# Tuning a minibinder against a Lysobacter STAS/SEC14 domain-containing protein

Target sequence: MDAPKVPFEVTFQLSGKRLRAEISGVHDTWEVMLSRWMDIADEVRRRRPTQLLVVDRMAGNPMAPGDRQRFIAALIGQGLEGVRIAYVEAHDDRIPLAESVEILARERGYAVRVFGNEAAASVWLTYGEE

Starting minibinder: LEEMLSKLTEDQKGKLSVATFFETKATLKARGIKWHPANLYTPEYKKIAREIMKRKVKAILAQ

The binder's second helix lies against target W30, L34, S35, M38 and the stretch from Q69 to A74. Its third helix meets target P7, F8, H27, E31 and V32.

All structures and outcomes here are computed, not measured. Each variant makes swaps in the parent sequence, the best binder so far.

## F21Y, F22Y and Y41F

Should I prioritize these swaps?

Yes, predicted binding rises, and this becomes the parent sequence. Both new tyrosines keep the old packing and add hydrogen bonds: Y21 to target S35, Y22 to target D42 and R45. Binder F41 adds target V32 to its contacts with P7 and H27. No swap can be credited alone.

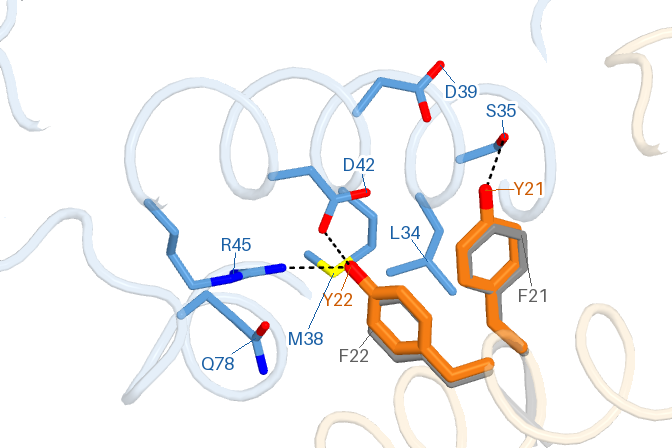
F21Y and F22Y near target S35, M38, D42 and R45, with old side chains gray, new ones orange and target residues blue. Only one of the repeated predictions is pictured each time, with dashes for its possible hydrogen bonds; the discussion ignores those that don't recur across predictions.

## Y21T, L40N and F41Q

Should I expect a boost?

No, expect a steep decline, with no reliable pose. Polar side chains replace groups that cover target L34, M38, V32 and P7, probably stripping hydrophobic contact from both helices.

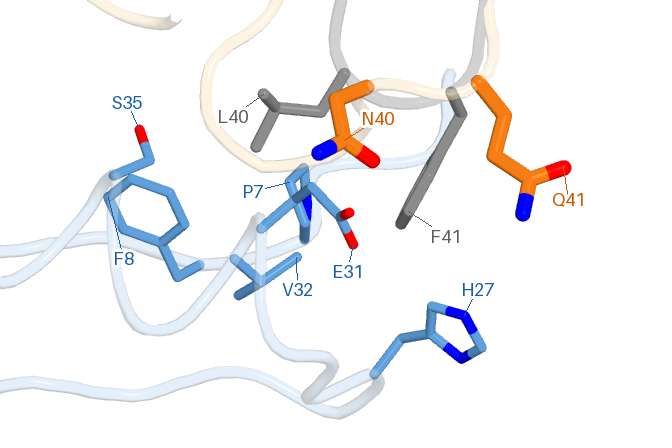
F41Q and L40N overlaid on the parent's pose, near target P7, H27 and V32.

## K15F, V18G and L40N

How does this variant compare?

Binding is likely impaired. Binder F15 loses lysine's hydrogen bonds to the target backbone at A73 and I76. G18 only grazes target M38 and A74, where valine packs, and N40 lets go of target V32. Any of these losses could contribute.

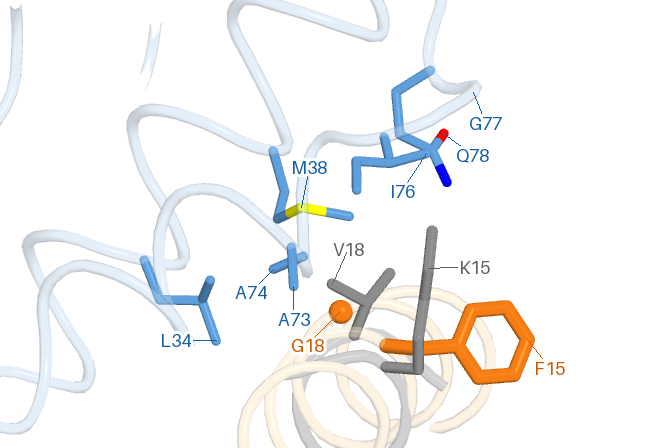
V18G and K15F near target M38, A73, A74 and I76.

## S17D

Is this swap worth prioritizing?

Not particularly; predicted binding is unchanged. Aspartate trades serine's packing on target W30 for a hydrogen bond to it and a salt bridge with target R70. The cost of shedding water from a charge may offset those bonds.

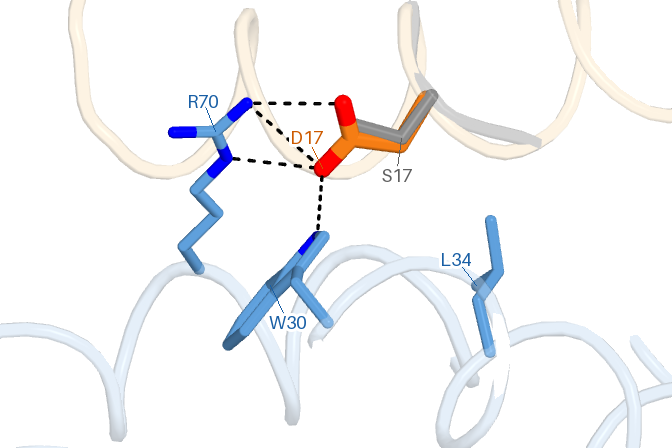
S17D near target W30, L34 and R70.

## D11S, G14N and F41I

Will these swaps boost binding?

No, the prediction is a large drop and an uncertain pose. Serine cannot keep D11's salt bridge to target R108, asparagine may crowd target R70, A73 and A74, and isoleucine removes the ring against target P7 and H27.

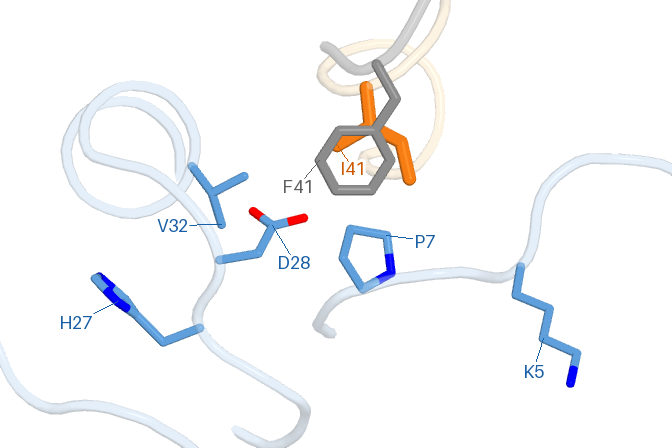
F41I near target P7, H27 and V32.

## V18I, P37E and F41L

What is the expected outcome?

Binding is likely far weaker, with no dependable pose. Isoleucine adds bulk against target M38 and A74, glutamate brings charge to nonpolar target P7 and F8, and binder position 41 loses its ring. The culprit is not isolated.

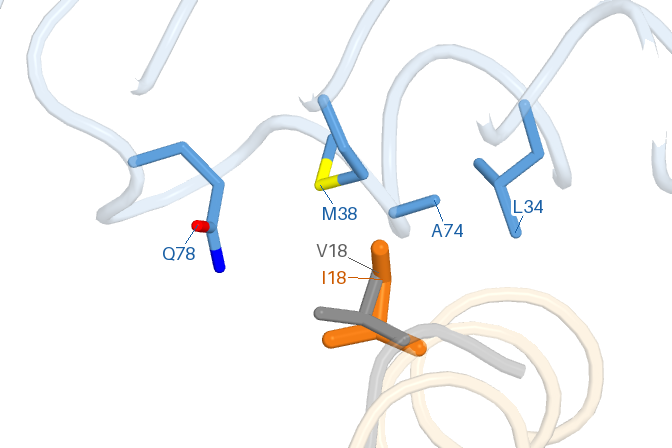
V18I near target L34, M38 and A74.

## K54L

Should I favor this variant?

There is no particular reason to, as computed binding holds level. Neither lysine nor leucine makes lasting target contact from this spot in the binder's fourth helix.

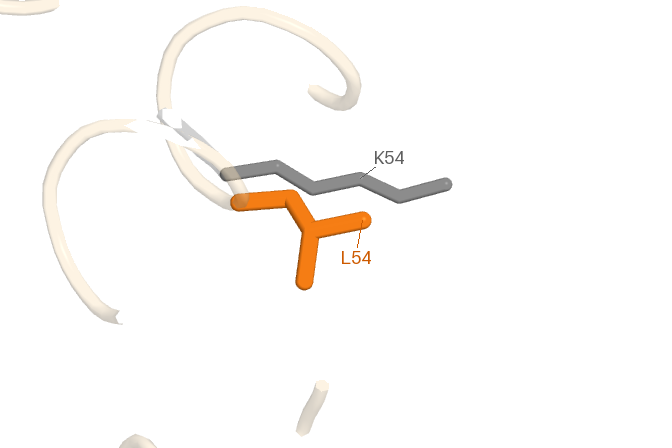
K54L, with no target residue close enough to draw.

## G14A, H36E and L40Y

Can I expect tighter binding?

No, expect much weaker binding and no settled pose. Binder G14 sits close to target R70, A73 and A74, where even a methyl group might not fit. The charge beside target V6 or the larger ring by V32 could also be responsible.

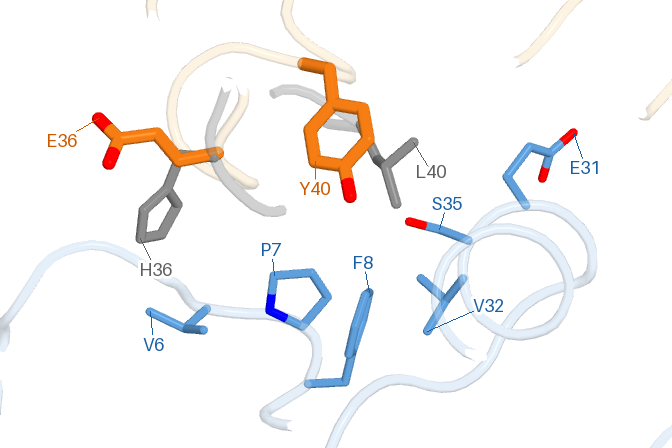
L40Y and H36E overlaid on the parent's pose, near target V6, E31 and V32.

## P37Y

How does this compare with the parent sequence?

Binding is likely impaired. Tyrosine keeps target F8, reaches V10 and hydrogen-bonds to D39, but gives up P7. Binder K25 gains a salt bridge to target D39, while binder Y21 leaves target L34. The compact proline seems to seat the binder better.

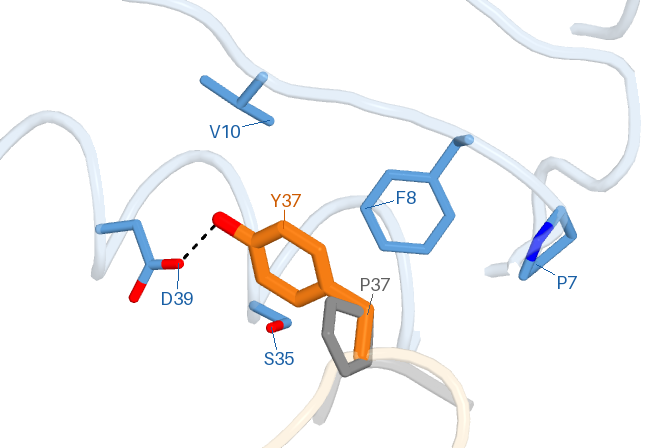
P37Y near target P7, F8, V10 and D39.

## H36S

Should I prioritize this swap?

Yes, modelled binding rises, and this becomes the parent sequence. Histidine packs against target V6, whereas serine only brushes it, so the contacts do not explain the gain. Serine often caps helices well and might steady the start of the binder's third helix.

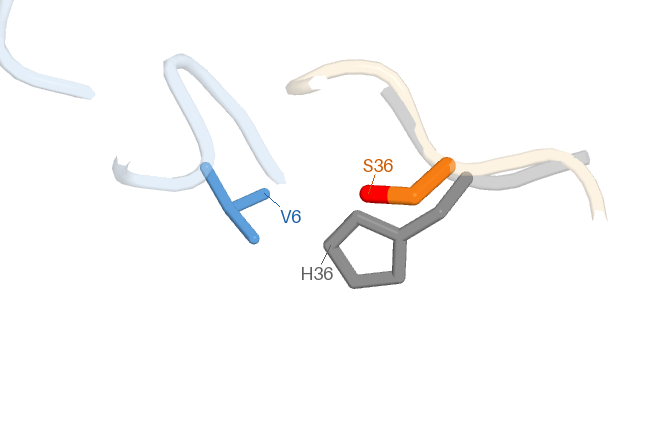
H36S beside target V6.

## S17D with S36 in place

Should I expect a boost in this background?

No, expect little change. D17 again bonds to target W30 and R70. Binder K13 no longer brings its like charge near target R70, but binder E10 loses its salt bridge there and approaches the acidic target D67, so the effects may cancel.

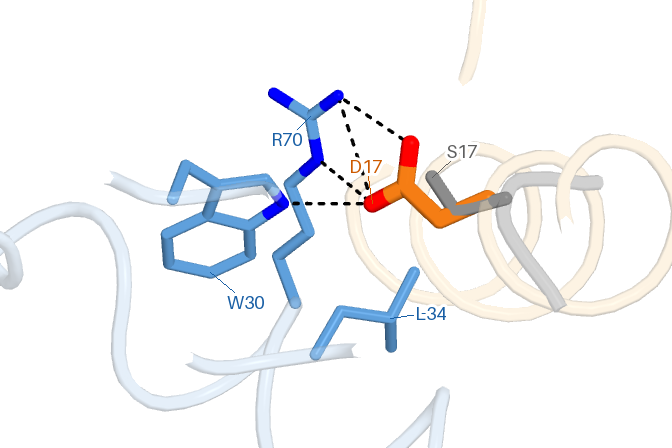
S17D near target W30, L34 and R70.

## L1M, S17D and Y22R

What outcome is predicted?

Binding is likely improved, and all three swaps enter the parent sequence. R22 keeps tyrosine's packing on target M38, forms a salt bridge with D42 and hydrogen-bonds to Q78, despite the like charge of target R45 nearby. Binder D17 again displaces E10 as target R70's salt-bridge partner. Since M1 has no steady contact and S17D alone is neutral, R22 is the probable, though not isolated, contributor.

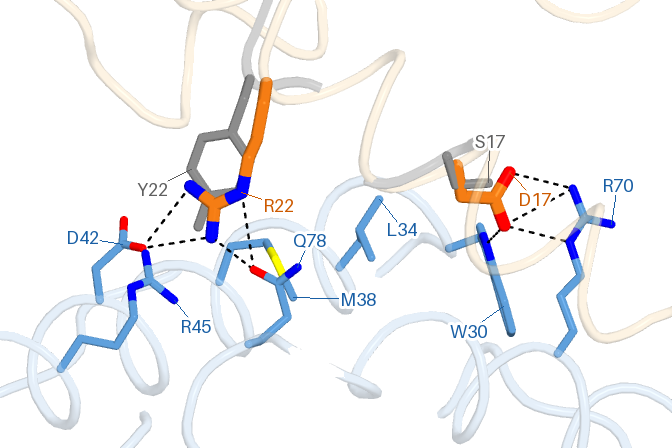
Y22R and S17D near target W30, M38, D42, R45, R70 and Q78.

## Y21N

Does this variant deserve priority?

No, predicted binding falls sharply and the pose becomes unreliable. Tyrosine spans target L34, S35 and M38 and hydrogen-bonds to S35. Asparagine is presumably too short and polar to cover that patch, and this lone swap marks position 21 as an anchor.

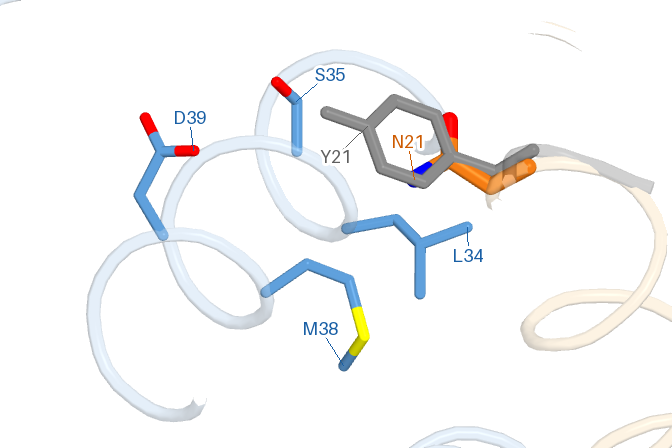
Y21N overlaid on the parent's pose, near target L34, S35 and M38.

## V18T

Is a boost likely?

No, expect about the same binding. Threonine, shaped much like valine, keeps target M38, touches Q78 and exchanges packing on A74 for a hydrogen bond to its backbone. Size seems to matter more here than strict hydrophobicity.

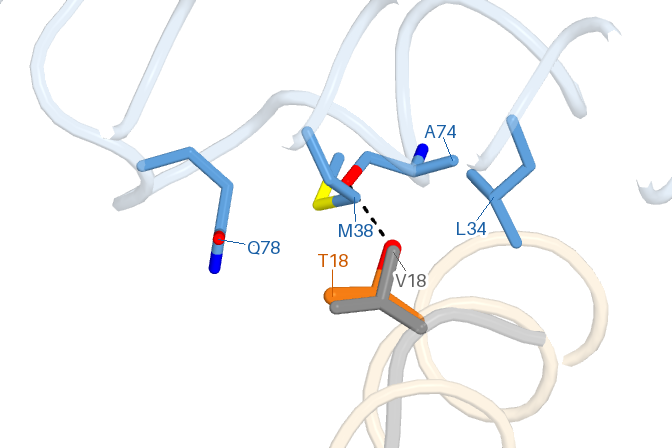
V18T near target M38, A74 and Q78.

## D17S, Y21L and R22K

How should this variant fare?

Binding is likely impaired. Binder L21 keeps the packing but cannot hydrogen-bond to target S35. K22 loses target M38 and the D42 salt bridge while staying near R45. Binder S17 gives up the target R70 salt bridge, which binder E10 recovers, so the other two swaps are likelier causes.

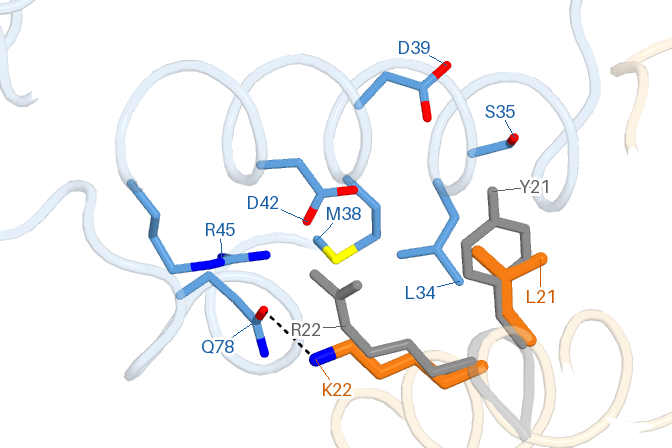
Y21L and R22K near target S35, M38, D42 and R45.

## E10Q, D11M and L40K

Should I prioritize these swaps?

No, predicted binding falls. Q10 adds a hydrogen bond to target G66's backbone, but M11 forfeits the salt bridge to target R108. K40 leaves target E31 and V32 for S35 and D39. Binder Y21 loses target L34 and its S35 bond, suggesting a shift that the new polar contacts do not repay.

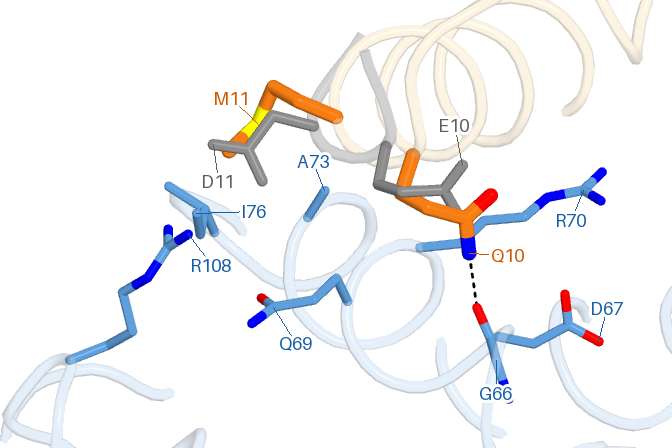
E10Q and D11M near target G66, Q69, A73 and R108.

## L40F

Should I expect this swap to help?

No, expect a decline. Phenylalanine keeps target E31 but trades V32 for S35. Binder Y21 loses target L34 and its S35 bond, and binder F41 loses target H27. The bigger ring apparently unsettles neighboring contacts.

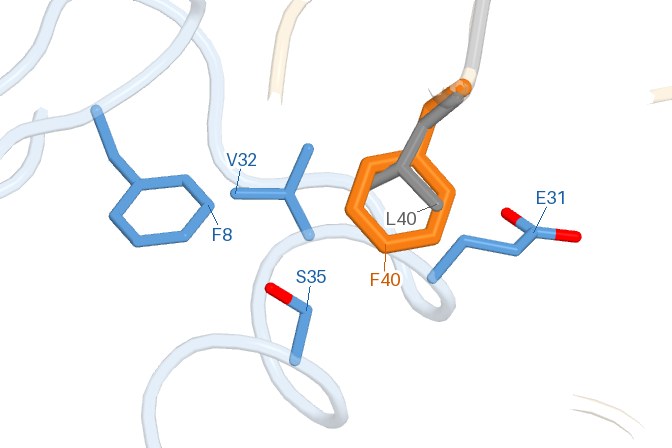
L40F near target E31, V32 and S35.

## K13Y, V18Y and F41H

What is predicted for this variant?

Binding is likely much impaired, with no trustworthy pose. Y13 replaces a lysine lying against target R70, Y18 may overfill the space by target M38 and A74, and H41 brings a more polar ring to target P7 and V32. Their shares cannot be separated.

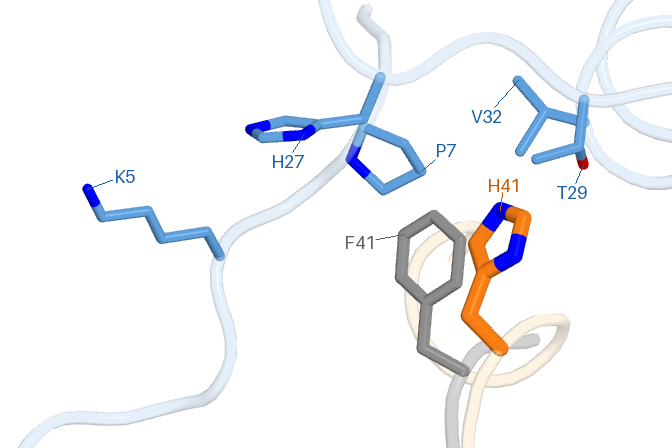
F41H overlaid on the parent's pose, near target P7, H27 and V32.

## The resulting design

The best design overall carries L1M, S17D, F21Y, F22R, H36S and Y41F. It is predicted to bind far better than the start, with a confidently modelled interface.

Its sequence: MEEMLSKLTEDQKGKLDVATYRETKATLKARGIKWSPANLFTPEYKKIAREIMKRKVKAILAQ

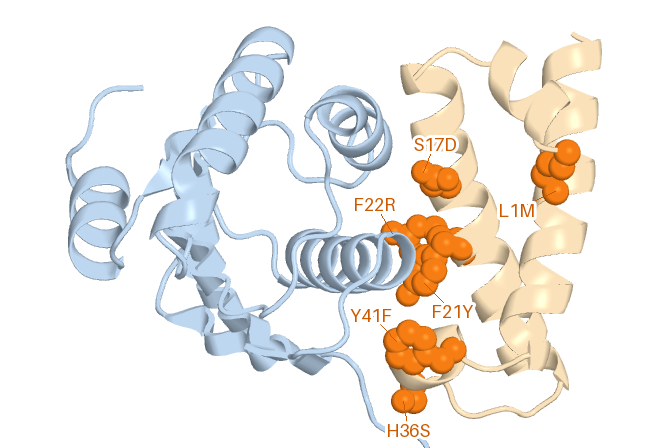
The final complex, with target pale blue, binder pale orange and side chains that differ from the start as orange spheres.

## What does this target want from a binder?

On the binder's second helix, the predictions favor tyrosine at 21, covering target L34 and M38 and bonding to S35, and valine or threonine at 18. Arginine at 22 appears to suit target M38, D42 and Q78. Position 17 accepts serine or aspartate. Combined swaps tentatively support keeping G14 small and D11 paired with target R108.

Around the third helix, they favor serine at 36, proline at 37 against target P7 and F8, leucine at 40 against target V32, and phenylalanine at 41, although that residue is only ever changed alongside others.

They disfavor a short polar residue at 21 and bulky rings at 37 or 40. Extra polar bonds seem a poor trade when they disturb the packing on target L34, V32 and P7.